Target, a helicase-associated domain-containing protein from Arthrobacter: MTAEKPAGRSDDPWPPAASEDEWLLFYLRGLTFAQIARWCRVNAETVRYRILQRVALDPSIAGRRLMLHDRPRFQPSRVGRDRAWDKRYAAVFRFVADQGRHPKQLGGPAERGMQRWLYVQRLKLEAGELDERRLELLDALGEWRG

Starting design, a 69-residue minibinder: QTLEELEEEAEEAGDELLELARDLRVFARHMRRKPPSPEEKEDFREKLEEYLRAYREYRRAAERAERAQ

Backbone model:
Amino acid sequence: MTAEKPAGRSDDPWPPAASEDEWLLFYLRGLTFAQIARWCRVNAETVRYRILQRVALDPSIAGRRLMLHDRPRFQPSRVGRDRAWDKRYAAVFRFVADQGRHPKQLGGPAERGMQRWLYVQRLKLEAGELDERRLELLDALGEWRG
Amino acid sequence: QTLEELEEEAEEAGDELLELARDLRVFARHMRRKPPSPEEKEDFREKLEEYLRAYREYRRAAERAERAQ
């Protein structure tokens, strides 16, 4: 006969043991699977399997790891992020120069992507999160704010 | 293809990914403060798909650079 629930039978409310959520928290902080396994005293292949399973279900974990990572494999830089931003801006600038108008929601996929990107820039402007250089470049597109 | 070139490719892909992650964060924060329109919900979904594609490209580039070391 099956016995009782699998919970600890005489447990007081002890501090919880490391859980898969804690493994994920350490992963987001930049620890490797081996480091997590050693810290949490669990098998490294088990840690790897469970974290990769979570990443497959929620790929945004990889991006959050880059943003929260204490020990990044490749260090993001302001120069590199400006280069990435400038590529998007250049595509929008070319569109405006070619079409004489701003990209619209009703266009094809590339045009919609540019419209979405501009919308995010407006949100950043509203939040006071655009630096002066980016604001000058956006202003060069003509009336983009509204 | 040199190790330096592979590392530079991975850095560029990572920078792209990080910029998209920041865009998603700003967008999500806005939607928490204001109920999103159906149009905004669709825009957010498409932005998330852009991010997921960039994540796969970053992972691929990073693995190539790791193997070259």

The binder lays two helices against a largely helical, arginine-rich surface. The first runs past target P76, R81, L123 and K124, while the second faces target Q105, R88, R116 and Y119. Residues belong to the binder unless marked as the target's. All structures and outcomes here are computed predictions, untested by experiment.

The first round makes E46K, which is predicted to be severely damaging. E46, in the second helix, packs against target R116 and forms a salt bridge with it. Lysine reverses the charge, probably turning attraction into repulsion, and the variant cannot be placed reliably on the target.

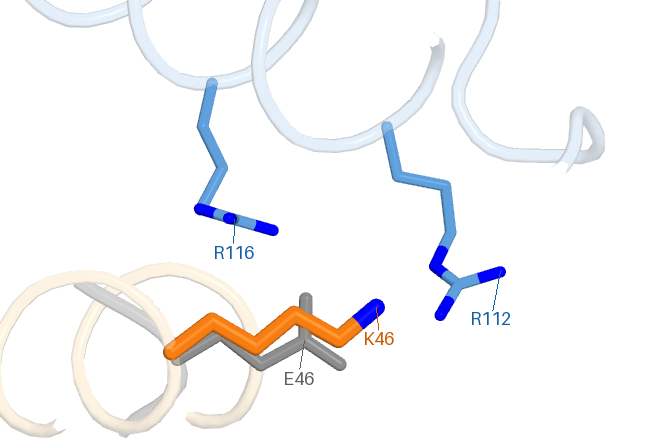
E46K laid onto the earlier pose near target R112 and R116, with the old side chain gray, the new one orange and target residues blue. In every panel, a dashed line is a polar contact in that particular model; the description keeps to bonds found in a majority of the models.

D15E, in the first helix, is predicted to strengthen binding. Aspartate rests against target G80. Glutamate, one methylene longer, also reaches target P76 and forms a salt bridge with target R83, and the binder shifts to bring Y58 against target P72. The extra reach plausibly explains the gain, and E15 is carried forward.

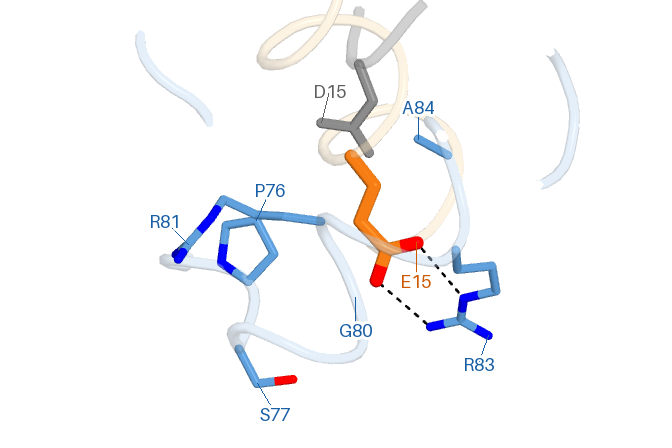
D15E with target P76, G80, R81 and R83.

With E46D+E50Q, predicted affinity is far lower than for the best design so far. E46 pairs with target R112 and R116, and E50 with target R88 and R116. Shortening one acid and neutralizing the other leaves no dependable pose. The arginine cluster may need reach, charge or both.

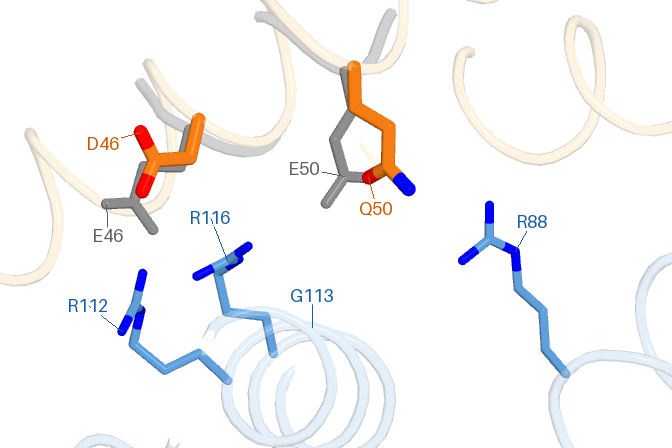
E46D+E50Q with target R88, R112 and R116.

The next round, D43F, is predicted to be advantageous. In the second helix, aspartate hydrogen-bonds to target Q105 and touches target R116. Phenylalanine gives up the hydrogen bond but lies against target Q105, Q115, R116 and Y119. Its broad ring appears to outweigh the packing that E39, E40 and Y58 lose as the binder moves. F43 is kept.

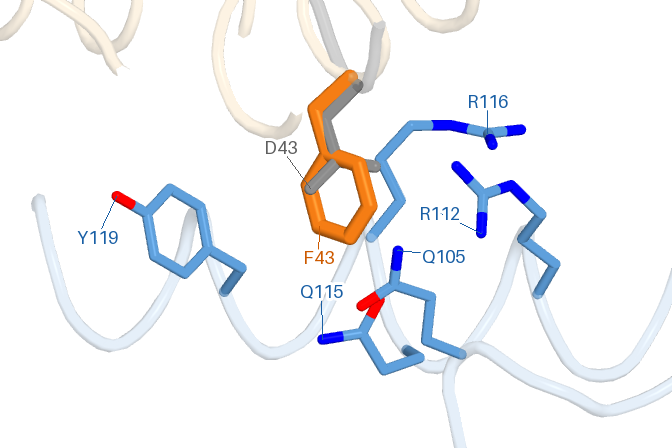
D43F with target Q105, Q115, R116 and Y119, the old binder laid onto the new pose.

E19R+R56H is predicted to weaken binding sharply. E19, midway along the first helix, sits against target A84 and W85 and pairs with target K124; R56, in the second, has no consistent partner. The variant finds no reliable pose. Placing arginine beside a lysine is the likelier cause, though the mutations are not separated.

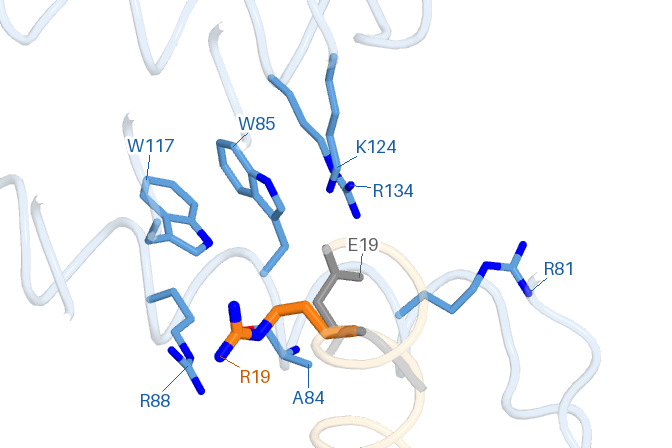
E19R laid onto the earlier pose near target R81, A84, W85 and K124.

For E19W+E46Q, predicted affinity is much lower. Tryptophan removes the charge facing target K124, and glutamine removes the charge facing target R112 and R116. The binding arrangement becomes uncertain, and either loss, or the bulk of tryptophan, could be responsible.

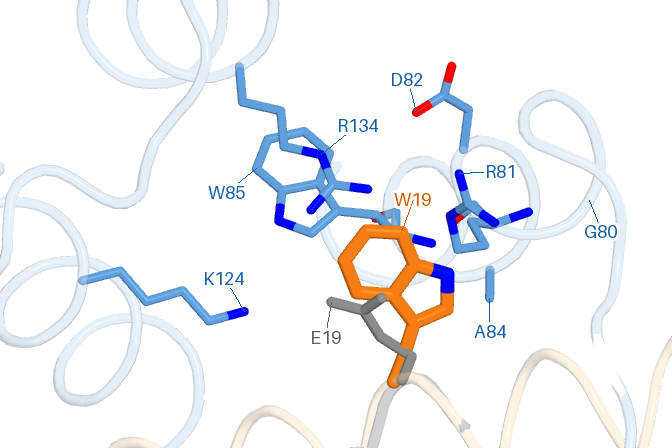
E19W laid onto the earlier pose near target R81, A84, W85 and K124.

R22A+E39N is predicted to strengthen binding. R22, in the first helix, presses its positive charge against target R81. Alanine only grazes that arginine, which now pairs with E19. In the second helix, N39 hydrogen-bonds to target Q105, where glutamate had no lasting contact. Relieved repulsion and the new bond may both contribute, and both mutations are retained.

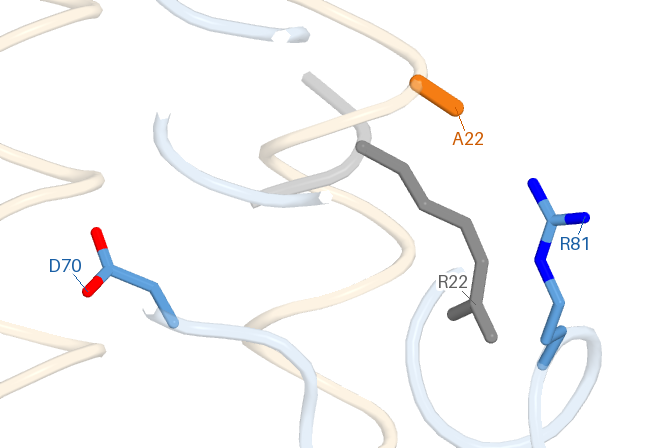
R22A with target D70 and R81.

A round with M31D+E66H gives far lower predicted affinity. Near the end of the second helix, histidine loses the salt bridge between E66 and target R73. Position 31 has no regular target contact in either form, although aspartate might destabilize the first helix. Their shares of the damage are unknown.

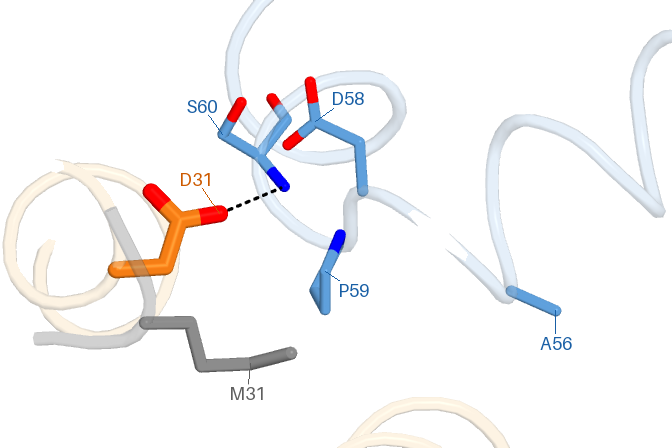
M31D with target A56, D58, P59 and S60.

F44E is predicted to be highly damaging. The phenylalanine, in the second helix, packs against target P59, whereas glutamate merely brushes target L25. The binder moves, separating F43 from target Q115 and K47 from target R116. The nonpolar ring probably supports the interface or the binder's own fold in a way a carboxylate cannot.

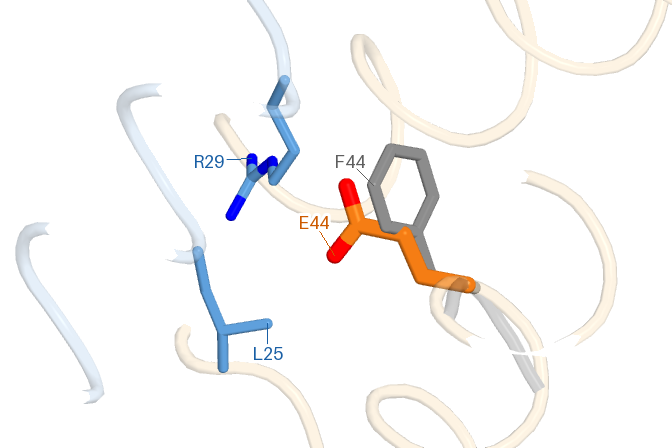
F44E with target L25 and R29, the old binder laid onto the new pose.

Next door, R45D is predicted to be tolerated. Neither side chain engages the target steadily. A shifted pose pairs E42 with target R112 and R59 with target D70, yet these salt bridges bring no net gain, and R45 stays.

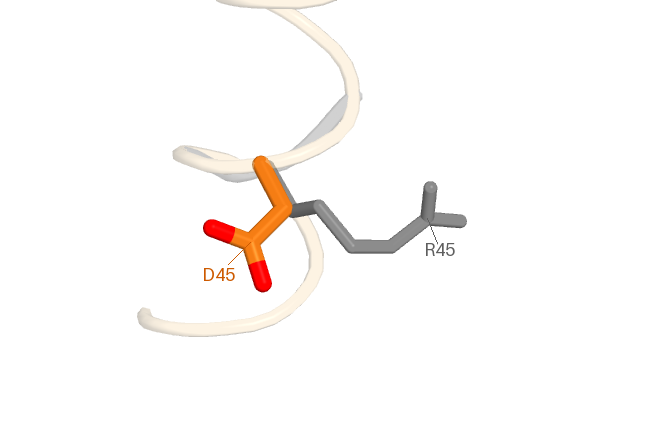
R45D, with the old binder laid onto the new pose and no target residue near enough to draw.

N39Y lowers predicted affinity. Tyrosine still touches target Q105 but loses asparagine's hydrogen bond to it. Fresh packing of E11 on target F74 and Y55 on target L66 does not compensate, suggesting that a small polar partner suits this glutamine better than a ring.

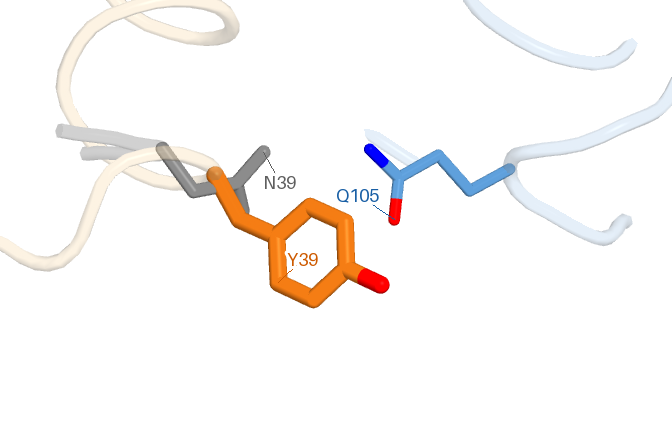
N39Y with target Q105.

The round that makes K47N is predicted to be advantageous. The lysine, in the second helix, lies close to the like charges of target R88 and R116. Asparagine keeps the packing on target R116 and adds a hydrogen bond, apparently exchanging repulsion for attraction. E40 also settles against target Y119, and Y51 against target L68. N47 joins the best design so far.

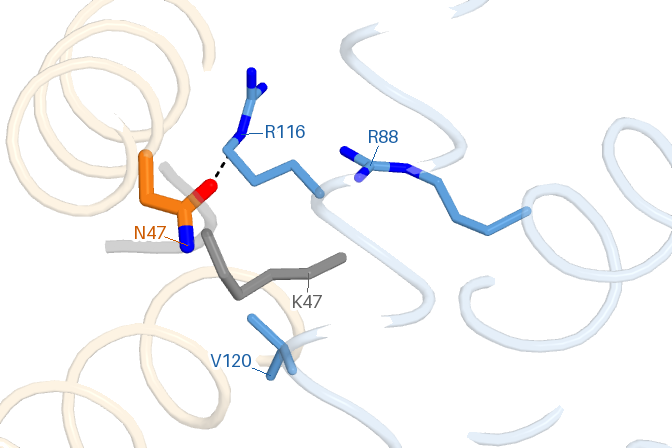
K47N with target R88, R116 and V120.

L17M+F43Y leaves predicted affinity about unchanged. Tyrosine preserves the ring's packing, adds contact with target Q105 and hydrogen-bonds to target Q115. Methionine, in the first helix, loses leucine's contact with target P72, while Y51 and L52 leave target L68. Gains and losses may cancel, and neither mutation is adopted.

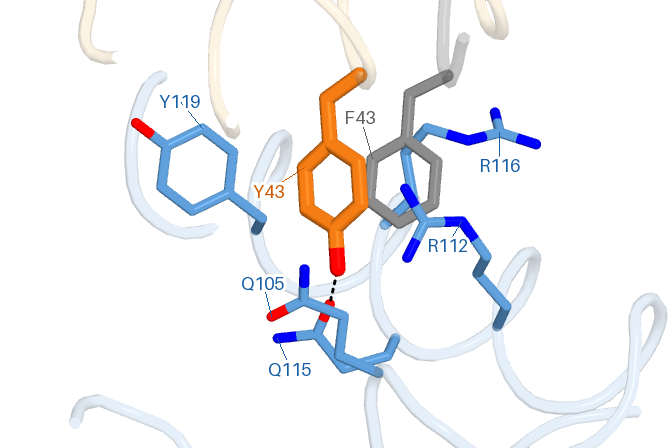
F43Y with target Q105, R112, Q115, R116 and Y119.

L20N, in the first helix, is predicted to be neutral. Leucine hardly reaches target R88, whereas asparagine hydrogen-bonds to it. The accompanying shift pulls Y51 and L52 off target L68, perhaps offsetting the new bond. L20 remains.

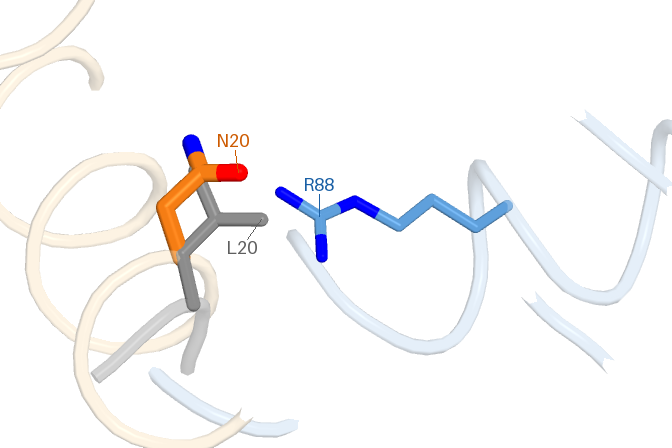
L20N with target R88.

E19I is predicted to weaken binding greatly. Glutamate by now forms salt bridges with target R81, K124 and R134 while touching target W85. Isoleucine packs against target A84 and W85 but cannot pair with a charge. This single mutation suggests that the carboxylate is what matters, consistent with the variants carrying arginine or tryptophan here.

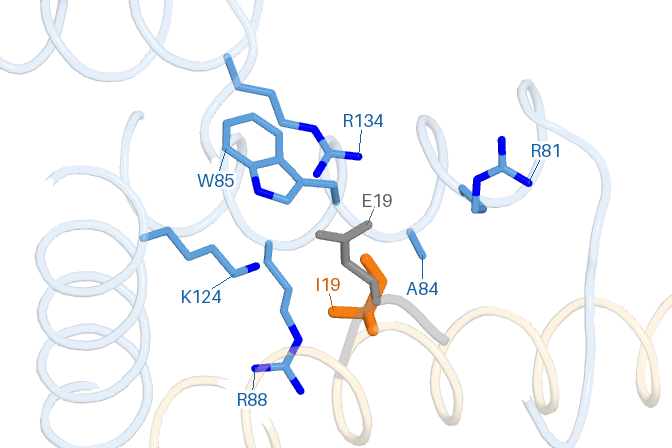
E19I with target R81, A84, W85, K124 and R134.

With A21R+E46K, predicted affinity is lower. A21, in the first helix, skims target R29, and arginine finds no stable partner there. K46 touches target R116 but forfeits the salt bridges to target R112 and R116, and N47 loses its hydrogen bond. Charge reversal is the likely cause, although the contacts do not explain why the penalty is milder than for E46K in the starting design.

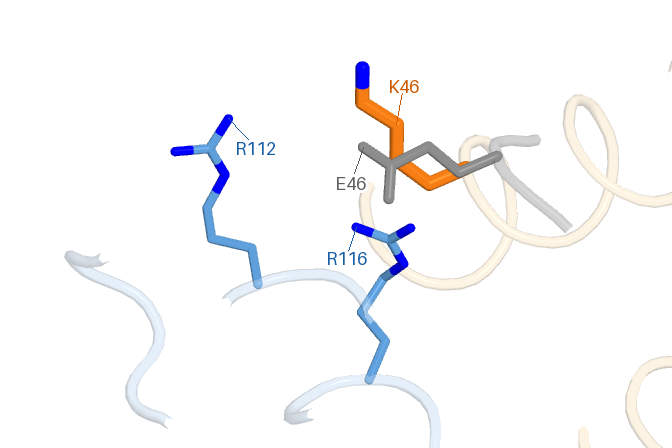
E46K with target R112 and R116.

The best design overall carries D15E+R22A+E39N+D43F+K47N, with a confidently modelled interface and much higher predicted affinity than the start: QTLEELEEEAEEAGEELLELAADLRVFARHMRRKPPSPNEKEFFRENLEEYLRAYREYRRAAERAERAQ

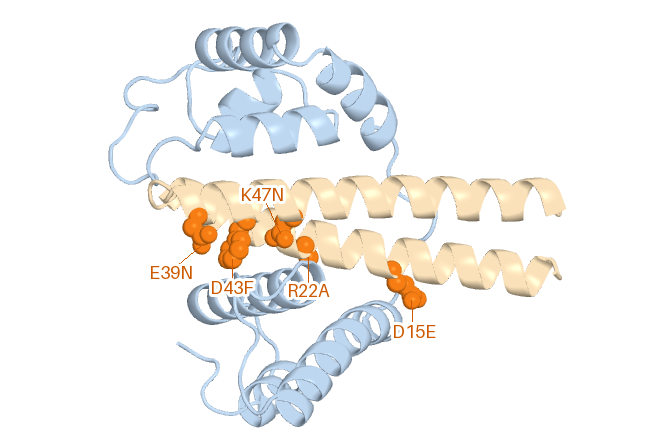
The final complex, with the target pale blue, the binder pale orange and side chains that differ from the start as orange spheres.

Against this target, the predictions favor glutamates that reach its basic side chains: E19 for target R81, K124 and R134, E46 for target R112 and R116, and E15 for target R83. E50 and E66 also pair with arginines, though neither is changed alone. Neutral residues are preferred where a positive charge would crowd an arginine, as at 47 and probably 22, and a small hydrogen-bonding residue suits 39.

The models also favor an aromatic ring at 43, against target Q115, R116 and Y119, and phenylalanine over an acid at 44. Further packing comes from V26 and F27 on target L123, and from Y51, L52 and Y55 on target L68. The changes to avoid are removing or reversing the charge at 19 or 46, charging 44, and placing a bulky ring at 39. An added hydrogen bond or salt bridge does not by itself ensure a predicted gain, especially when packing is lost elsewhere.